Fitting an antibody to a charged surface of ribosomal protein bL25

A surface that mixes positive and negative side chains poses a chemical problem. Each charge that a binder buries loses contact with water and needs a well-placed partner in return, while the nonpolar patches between the charges need covering. Here an antibody Fv faces such a site on the large ribosomal subunit protein bL25 (rplY) of Marinomonas sp. All structures and binding effects are computed rather than measured, and they could be mistaken.

The target sequence is: MSLSINAVARTQEGKGASRRLRNEGLVPAVIYGGETAPVSISFKDNELLKAVGTPGFLTGLVEVTVEGKTEQVLVKALQRHPSTGAVMHMDLQRAQADKAITTRVPLSFINAAQSEGVSKQGGRLTVESKLAEVRCLPANLPEVLTVDVIKGQLDQIFHLSDVILPEGVELVSLLKGEDHDQPIARIGKSKR

The starting antibody is: VH: QVQLVQSGAEVKKPGASVKLSCKASGYTFTSYYINWVRQAPGKGLEWIARINPNSGKTYYNEKFKGRATLTADKSTSTAYMQLSSLRSEDTAVYFCARDTYYYDSGLYDEYFDYWGQGTTVTVSS VL: DIVMTQSPSSLSASVGDRVTITCRASQDISSYVAWYQQKPGKAPKALIYAASSLQSGVPDRFTGSGSGTDFTLTISSLQPEDFADYFCQQSYDTPYTFGGGTKVEIK

Folding the sequences together gives this model.
Amino acid sequence: MSLSINAVARTQEGKGASRRLRNEGLVPAVIYGGETAPVSISFKDNELLKAVGTPGFLTGLVEVTVEGKTEQVLVKALQRHPSTGAVMHMDLQRAQADKAITTRVPLSFINAAQSEGVSKQGGRLTVESKLAEVRCLPANLPEVLTVDVIKGQLDQIFHLSDVILPEGVELVSLLKGEDHDQPIARIGKSKR
Amino acid sequence: QVQLVQSGAEVKKPGASVKLSCKASGYTFTSYYINWVRQAPGKGLEWIARINPNSGKTYYNEKFKGRATLTADKSTSTAYMQLSSLRSEDTAVYFCARDTYYYDSGLYDEYFDYWGQGTTVTVSS
Amino acid sequence: DIVMTQSPSSLSASVGDRVTITCRASQDISSYVAWYQQKPGKAPKALIYAASSLQSGVPDRFTGSGSGTDFTLTISSLQPEDFADYFCQQSYDTPYTFGGGTKVEIK
């Protein structure tokens, strides 16, 4: 099941036009990428607020319908008001079925409590990275990537290479070699 | 102050080898990768290879694999590149550059923040 | 290999003009783009990293934007010292590759 939201095309652009849209309860956005020209759109603020709160909207494929035409996109950037947290602008990238995409996917660390490092050696899992950047075709985009820490010992550091990867999914950092295998979590004795 | 100081200009005949040096100062040499990039006259930039000076591990552009050899000497904070079987199209300015990756663990922002002054290599018969 | 297609290859502009240089990557490279300035006979100097972050010591008239495949370097008000060549570079995958360059000439 894909997430979906309706949008309206807009012809007004620029700083002043964007401010007027927001005063009318609309959030400006742009769809770009692929073989077609960028399209300026807007979302209803209340509909966007619900969508942003839906799991998978900010990290997965979304169907956006503009004047009866549906496009599959990824949220690539989201600007929030620094004091209120309100969404002020969104950048959306078109996803083409035969072209790889790059996006961030949540990491899920499982079995920490059952590990020897935590259960027997007085350790606590400290997560240093909550997201990992992946390359894959749109059809292969996972909702989450799992790191199984069941065999973790006290003072052990987990790295990107410890992530369980589905078929067709690559970690972007590791494309550059083994010494880009960054730490993502550790079992340590002291505070986080 | 971070500095990368490179060896002087070289003139070589086709088929010869050249070994270029890049002496680093003003930072911890083993904490940053060193990359080698060349620029032929009137041309753009071409990445050759990088070395991790701490481990000695190297990564080569396939175009230069078998001809380029990178080494590093921790005791003198000096990186070296040897290029063998020189041809006229190897005539270029060769730069060493410091890579930000190894210093900063949040490394989606990897780039070359400091460059040596360049070494001109001329290959002619 | 990821191809970085840079345009224009050259331009002429007056002091005070807004200048825009673009790079297009042959695939999605997220924000793994840096921009360099190179003056004649000199080594490149970093201006922008991570597509939009300003290198320390670089004037804020330089701005970078873009993500995915399309990237832009903008000089908001061209100064005499900005006469130079400009290059984009991707650091997404090896081999690292550069755009073909843009020569900026001041009228």

Numbering runs sequentially along each chain. In the starting model, heavy Tyr33, Arg50 and Tyr59 gather around target Asp179, and heavy Glu110 pairs with target Lys176. Light Tyr32 and Tyr92 cover target Val172 and hydrogen-bond to target Glu133 and Thr102, respectively. This antibody is the first working design, meaning the best so far, on which new edits are made.

Is binding preserved in the heavy S31K/Y101W design? Yes, it is predicted to be essentially preserved. Heavy position 31 in CDR-H1 has no lasting contact as serine or lysine. In CDR-H3, tryptophan rests against target His180 just as tyrosine does, so the larger ring finds no new partner. The working design stays as it is.

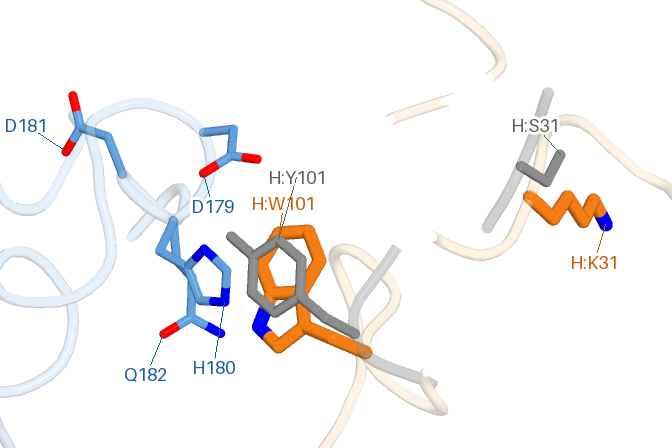
Heavy S31K/Y101W with target Asp179, His180, Asp181 and Gln182, showing old side chains in gray, new ones in orange and target residues in blue. Only one of the repeated predictions is pictured each time, with dashes for its possible hydrogen bonds; the text follows the consensus of the predictions, so the two can differ.

Does heavy S31K/Y103W with light R24K make the antibody a weaker binder? No, predicted binding is about the same. None of these positions engages the target steadily before or after, so the new side chains appear to have little to act on. Light Asp28 slips away from target Ile101 at no evident cost. The edits are set aside.

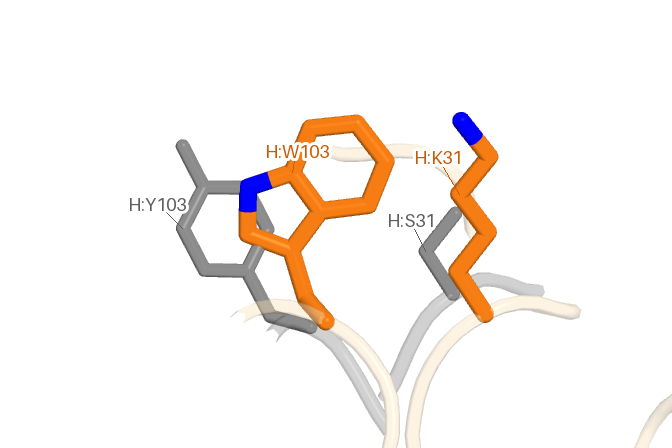
Heavy S31K/Y103W, with no target residue close enough to draw.

What does heavy Y101W with light R24K do to binding? Nothing notable, as predicted binding holds steady. Heavy Trp101 now spreads beyond target His180 to Asp179 and Gln182, while light Lys24 stays clear of the target. Light Asp28 and Ser30, however, lose their close fit against the target strand at Thr102. Gains and losses may cancel, and neither edit is kept.

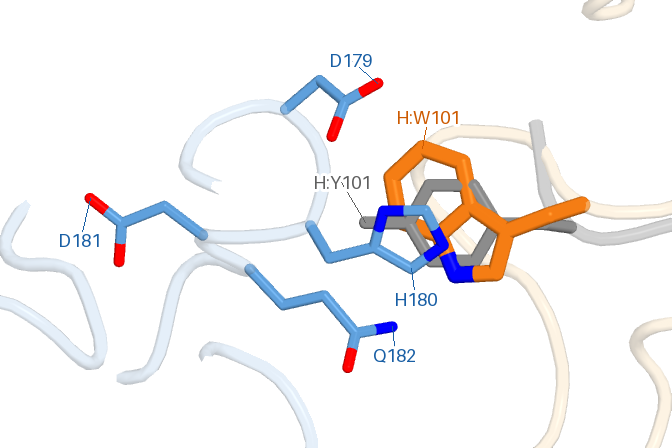
Heavy Y101W beside target Asp179, His180, Asp181 and Gln182.

After heavy G106P/L107G, does the antibody bind more or less avidly? More avidly, the prediction suggests. Neither original CDR-H3 residue holds the target, nor does the new proline, but the backbone of heavy Gly107 hydrogen-bonds to target Lys176. Glycine permits backbone shapes that are difficult for leucine, and proline restricts them, so the pair may reshape the loop. Their separate effects are unknown, and both enter the working design.

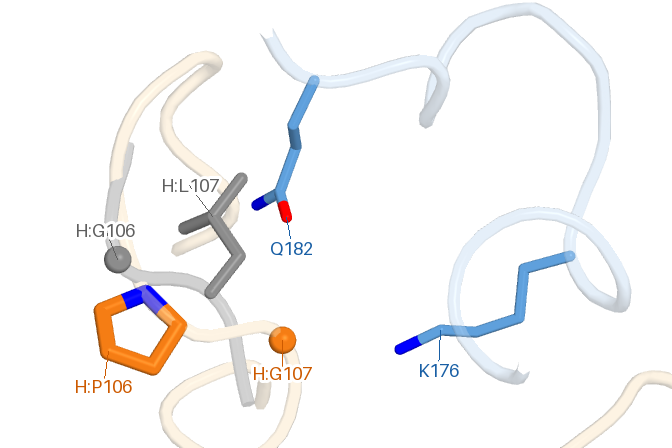
Heavy G106P/L107G with target Lys176 and Gln182.

Does heavy P106S/D109P outperform the working design? No, in the prediction it probably underperforms. Heavy Ser106 grazes target Ser129 and Gln182, where proline has no steady contact, and heavy position 109 remains unengaged. Heavy Tyr59 and Tyr101 gain hydrogen bonds, but those from heavy Tyr103 to target His159 and from the heavy Ser105 backbone to target Gln182 disappear. The loop may be settling less favorably, and the edits are dropped.

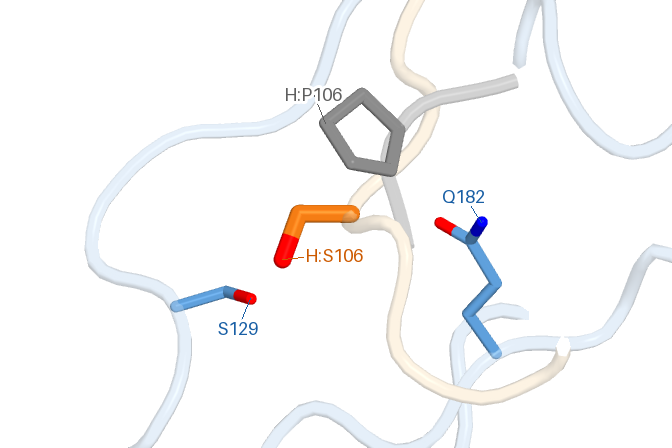
Heavy P106S with target Ser129 and Gln182.

Is binding preserved with heavy S31K/P106G/D109P and light R24K/D93E? It is predicted to be preserved and improved. In CDR-L3, Glu93 keeps aspartate's contact with target Leu175 and, being one carbon longer, adds a salt bridge to target Arg135. Neighboring light Thr94 gains a backbone-to-backbone hydrogen bond with target Leu175. Heavy Gly106 and light Lys24 only brush the target, and heavy Lys31 and Pro109 have no stable contact. The glutamate is a plausible contributor, though this design does not isolate it. All five edits carry forward.

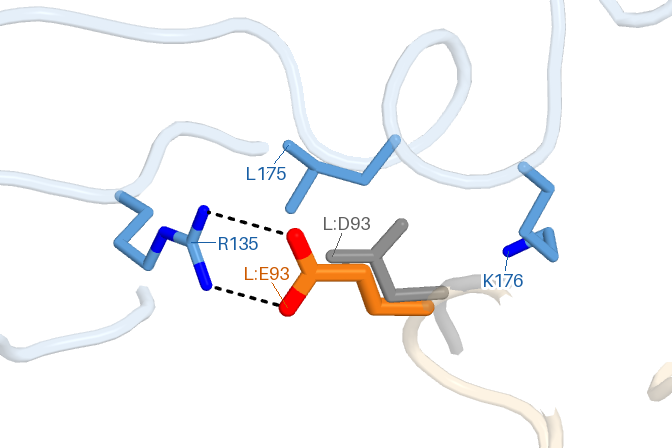
Light D93E with target Arg135, Leu175 and Lys176.

Does heavy K57R/Y102T/G106S make a weaker binder? No, computed binding is essentially unchanged. Arginine at heavy position 57 in CDR-H2 keeps lysine's salt bridge to target Glu178, suggesting that either positive side chain serves. Heavy position 102 remains out of contact, and heavy Ser106 skims target Gln182 as glycine does. The working design stands.

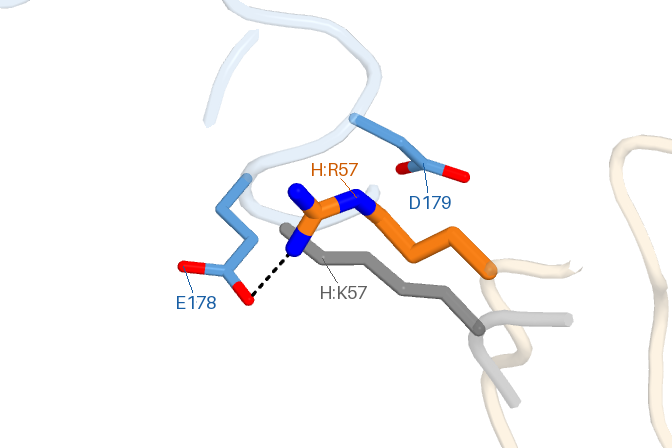
Heavy K57R with target Glu178 and Asp179.

What does heavy Y101W/G107L with light E93D do to binding? It weakens predicted binding. Heavy Trp101 still lies against target His180, while heavy Leu107 gives up glycine's faint touch on target Gln182. Light Asp93 retains both the salt bridge to target Arg135 and the contact with Leu175, yet light Gln27 and Thr94 lose their respective hydrogen bonds to those residues. The shorter acid may disturb its neighbors, or leucine may constrain the heavy loop. None of the edits is kept.

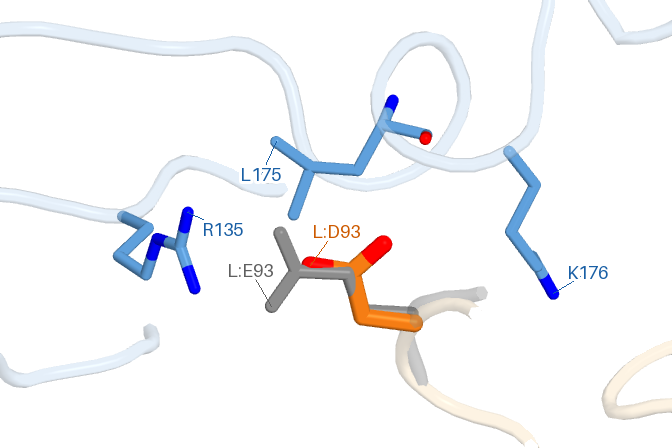
Light E93D with target Arg135, Leu175 and Lys176.

After heavy Y59S/Y101H and light Q27E/S30F, does the antibody bind more or less avidly? Far less avidly, by prediction. The complex cannot be modelled reliably, so only the old contacts offer clues. Heavy Tyr59 lies over target Gly177 and Asp179 and hydrogen-bonds to that loop's backbone, a reach that serine is unlikely to match. Light Ser30 fits against target Thr102 and bonds to Glu133, whereas phenylalanine is bulky and lacks a hydroxyl. The other edits alter the partners of target His180 and Arg135. Any of the four could contribute, and all are discarded.

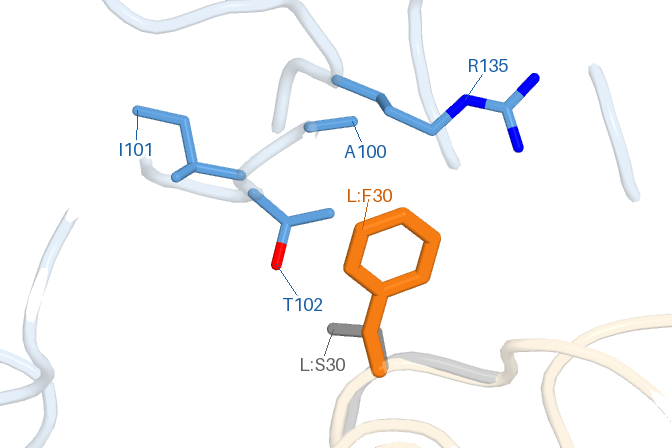
Light S30F, with the old binder laid onto the new pose, near target Ala100, Ile101, Thr102 and Arg135.

Does heavy S55R/G107L with light E93D outperform the working design? No, it is predicted to underperform. Heavy position 55 in CDR-H2 finds no partner as serine or arginine, and heavy Leu107 again loses the glancing contact with target Gln182. Light Asp93 stays against target Leu175 but this time loses the salt bridge to Arg135, which light Gln27 also releases. Suspicion falls on the recurring pair of heavy G107L and light E93D. The working design is retained.

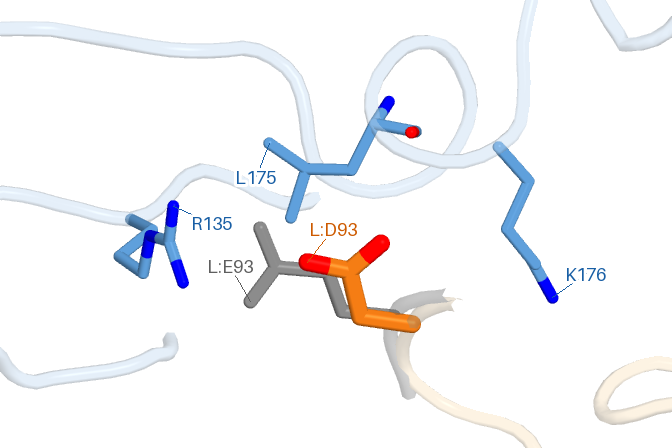
Light E93D beside target Arg135, Leu175 and Lys176.

Is binding preserved with heavy Y102T/G106S and light E93D? No, predicted binding is slightly reduced. The heavy edits leave their own contacts unchanged and appear in an earlier neutral design, which points toward the light edit. Light Asp93 still meets target Arg135 and Leu175, but the hydrogen bond from light Gln27 to that arginine vanishes again. Glutamate may therefore help by supporting the surrounding network. The milder loss here, with heavy Gly107 intact, suggests that the glycine matters too. These edits are left behind.

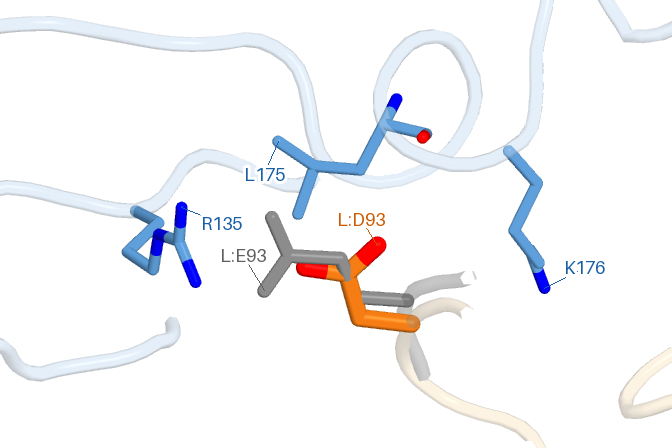
The light E93D site with target Arg135, Leu175 and Lys176.

Does heavy Y101W/Y102T/G106P/Y108F with light S31N make a weaker binder? No, it is predicted to make a slightly stronger one. Heavy Trp101 covers target Gln182 as well as His180, and heavy Pro106 settles against Gln182, which glycine only skims. The other edited positions have no steady contact, and light Asp28 loosens its hold on target Thr102. Broader coverage of the target loop may explain the gain, although the tryptophan brings no evident benefit in earlier combinations. All five edits join the working design.

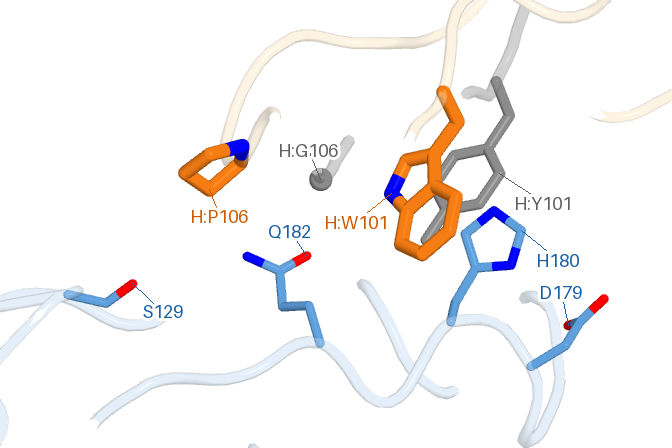
Heavy Y101W/G106P with target Ser129, Asp179, His180 and Gln182.

What does heavy S55T/D104E do to binding? Nothing notable, since modelled binding holds steady. Each edit adds a carbon while keeping the hydroxyl or acid, and neither position engages the target before or after. Lengthening an acid seems to offer little where it finds no partner. The edits are not adopted.

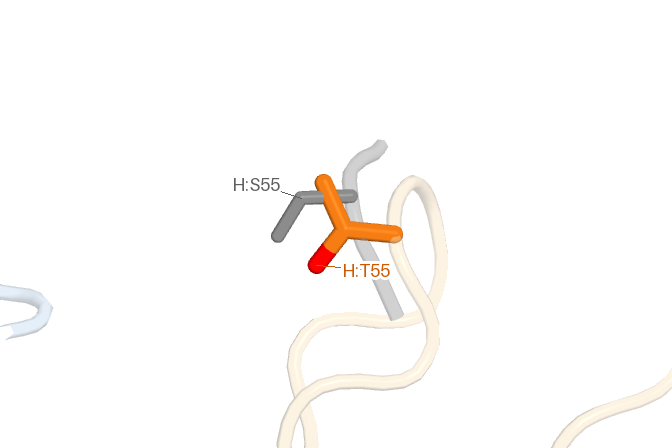
Heavy S55T, with no target residue near enough to draw.

After heavy I34M/N35H/F108Y, does the antibody bind more or less avidly? Apparently neither, as predicted binding looks unchanged. None of these residues, old or new, holds the target. Heavy Glu110 loses its salt bridge to target Lys176 while light Asp28 regains contact with target Ile101 and Thr102, perhaps in compensation. The working design stays.

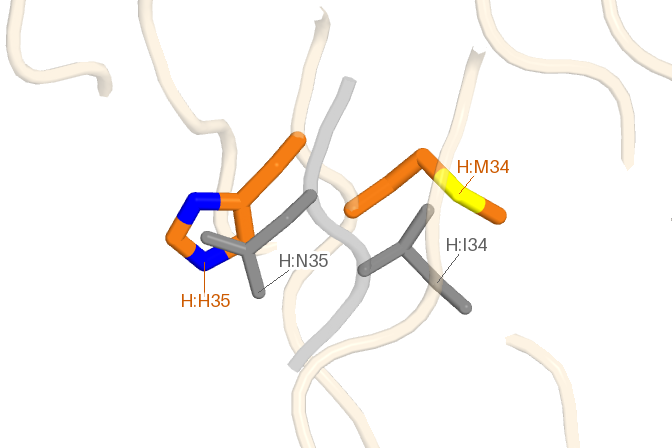
Heavy I34M/N35H, with no target residue close enough to show.

The best design overall thus carries heavy S31K/Y101W/Y102T/G106P/L107G/Y108F/D109P and light R24K/S31N/D93E. It is predicted to bind far better than the start, with moderate confidence in the modelled interface.

Its sequence is: VH: QVQLVQSGAEVKKPGASVKLSCKASGYTFTKYYINWVRQAPGKGLEWIARINPNSGKTYYNEKFKGRATLTADKSTSTAYMQLSSLRSEDTAVYFCARDTWTYDSPGFPEYFDYWGQGTTVTVSS VL: DIVMTQSPSSLSASVGDRVTITCKASQDISNYVAWYQQKPGKAPKALIYAASSLQSGVPDRFTGSGSGTDFTLTISSLQPEDFADYFCQQSYETPYTFGGGTKVEIK

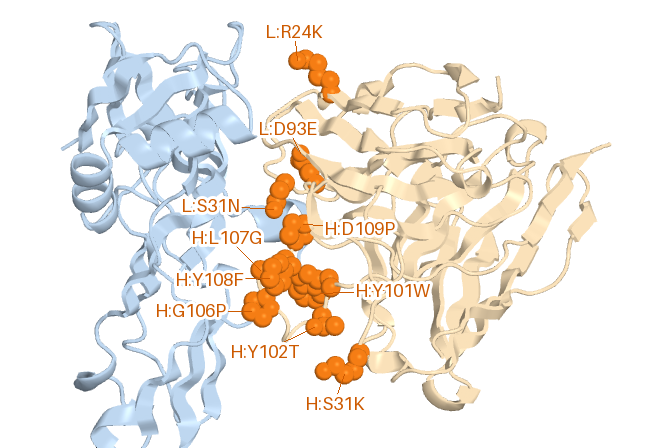
The whole final complex, with the target in pale blue, the binder in pale orange and side chains that differ from the start as orange spheres.

For this target, the predictions favor aromatic coverage interspersed with matched charges. On the heavy chain, Tyr33, Tyr59 and positive Arg50 surround target Asp179, acidic Glu110 meets target Lys176, and tyrosine or tryptophan at position 101 covers target His180. On the light chain, Tyr32 and Tyr92 combine hydrogen bonds with coverage of the patch formed by target Val172 and Leu175. Most of these roles rest on modelled contacts alone.

The comparisons favor glutamate at light position 93, facing target Arg135, and flexible glycine at heavy position 107, with proline or glycine before it. They argue against shortening that acid or restoring leucine at heavy position 107, and strongly against replacing heavy Tyr59 and Tyr101 with smaller residues while making light Gln27 acidic and light Ser30 bulky. Conservative swaps at positions that never reach the target are expected to change little.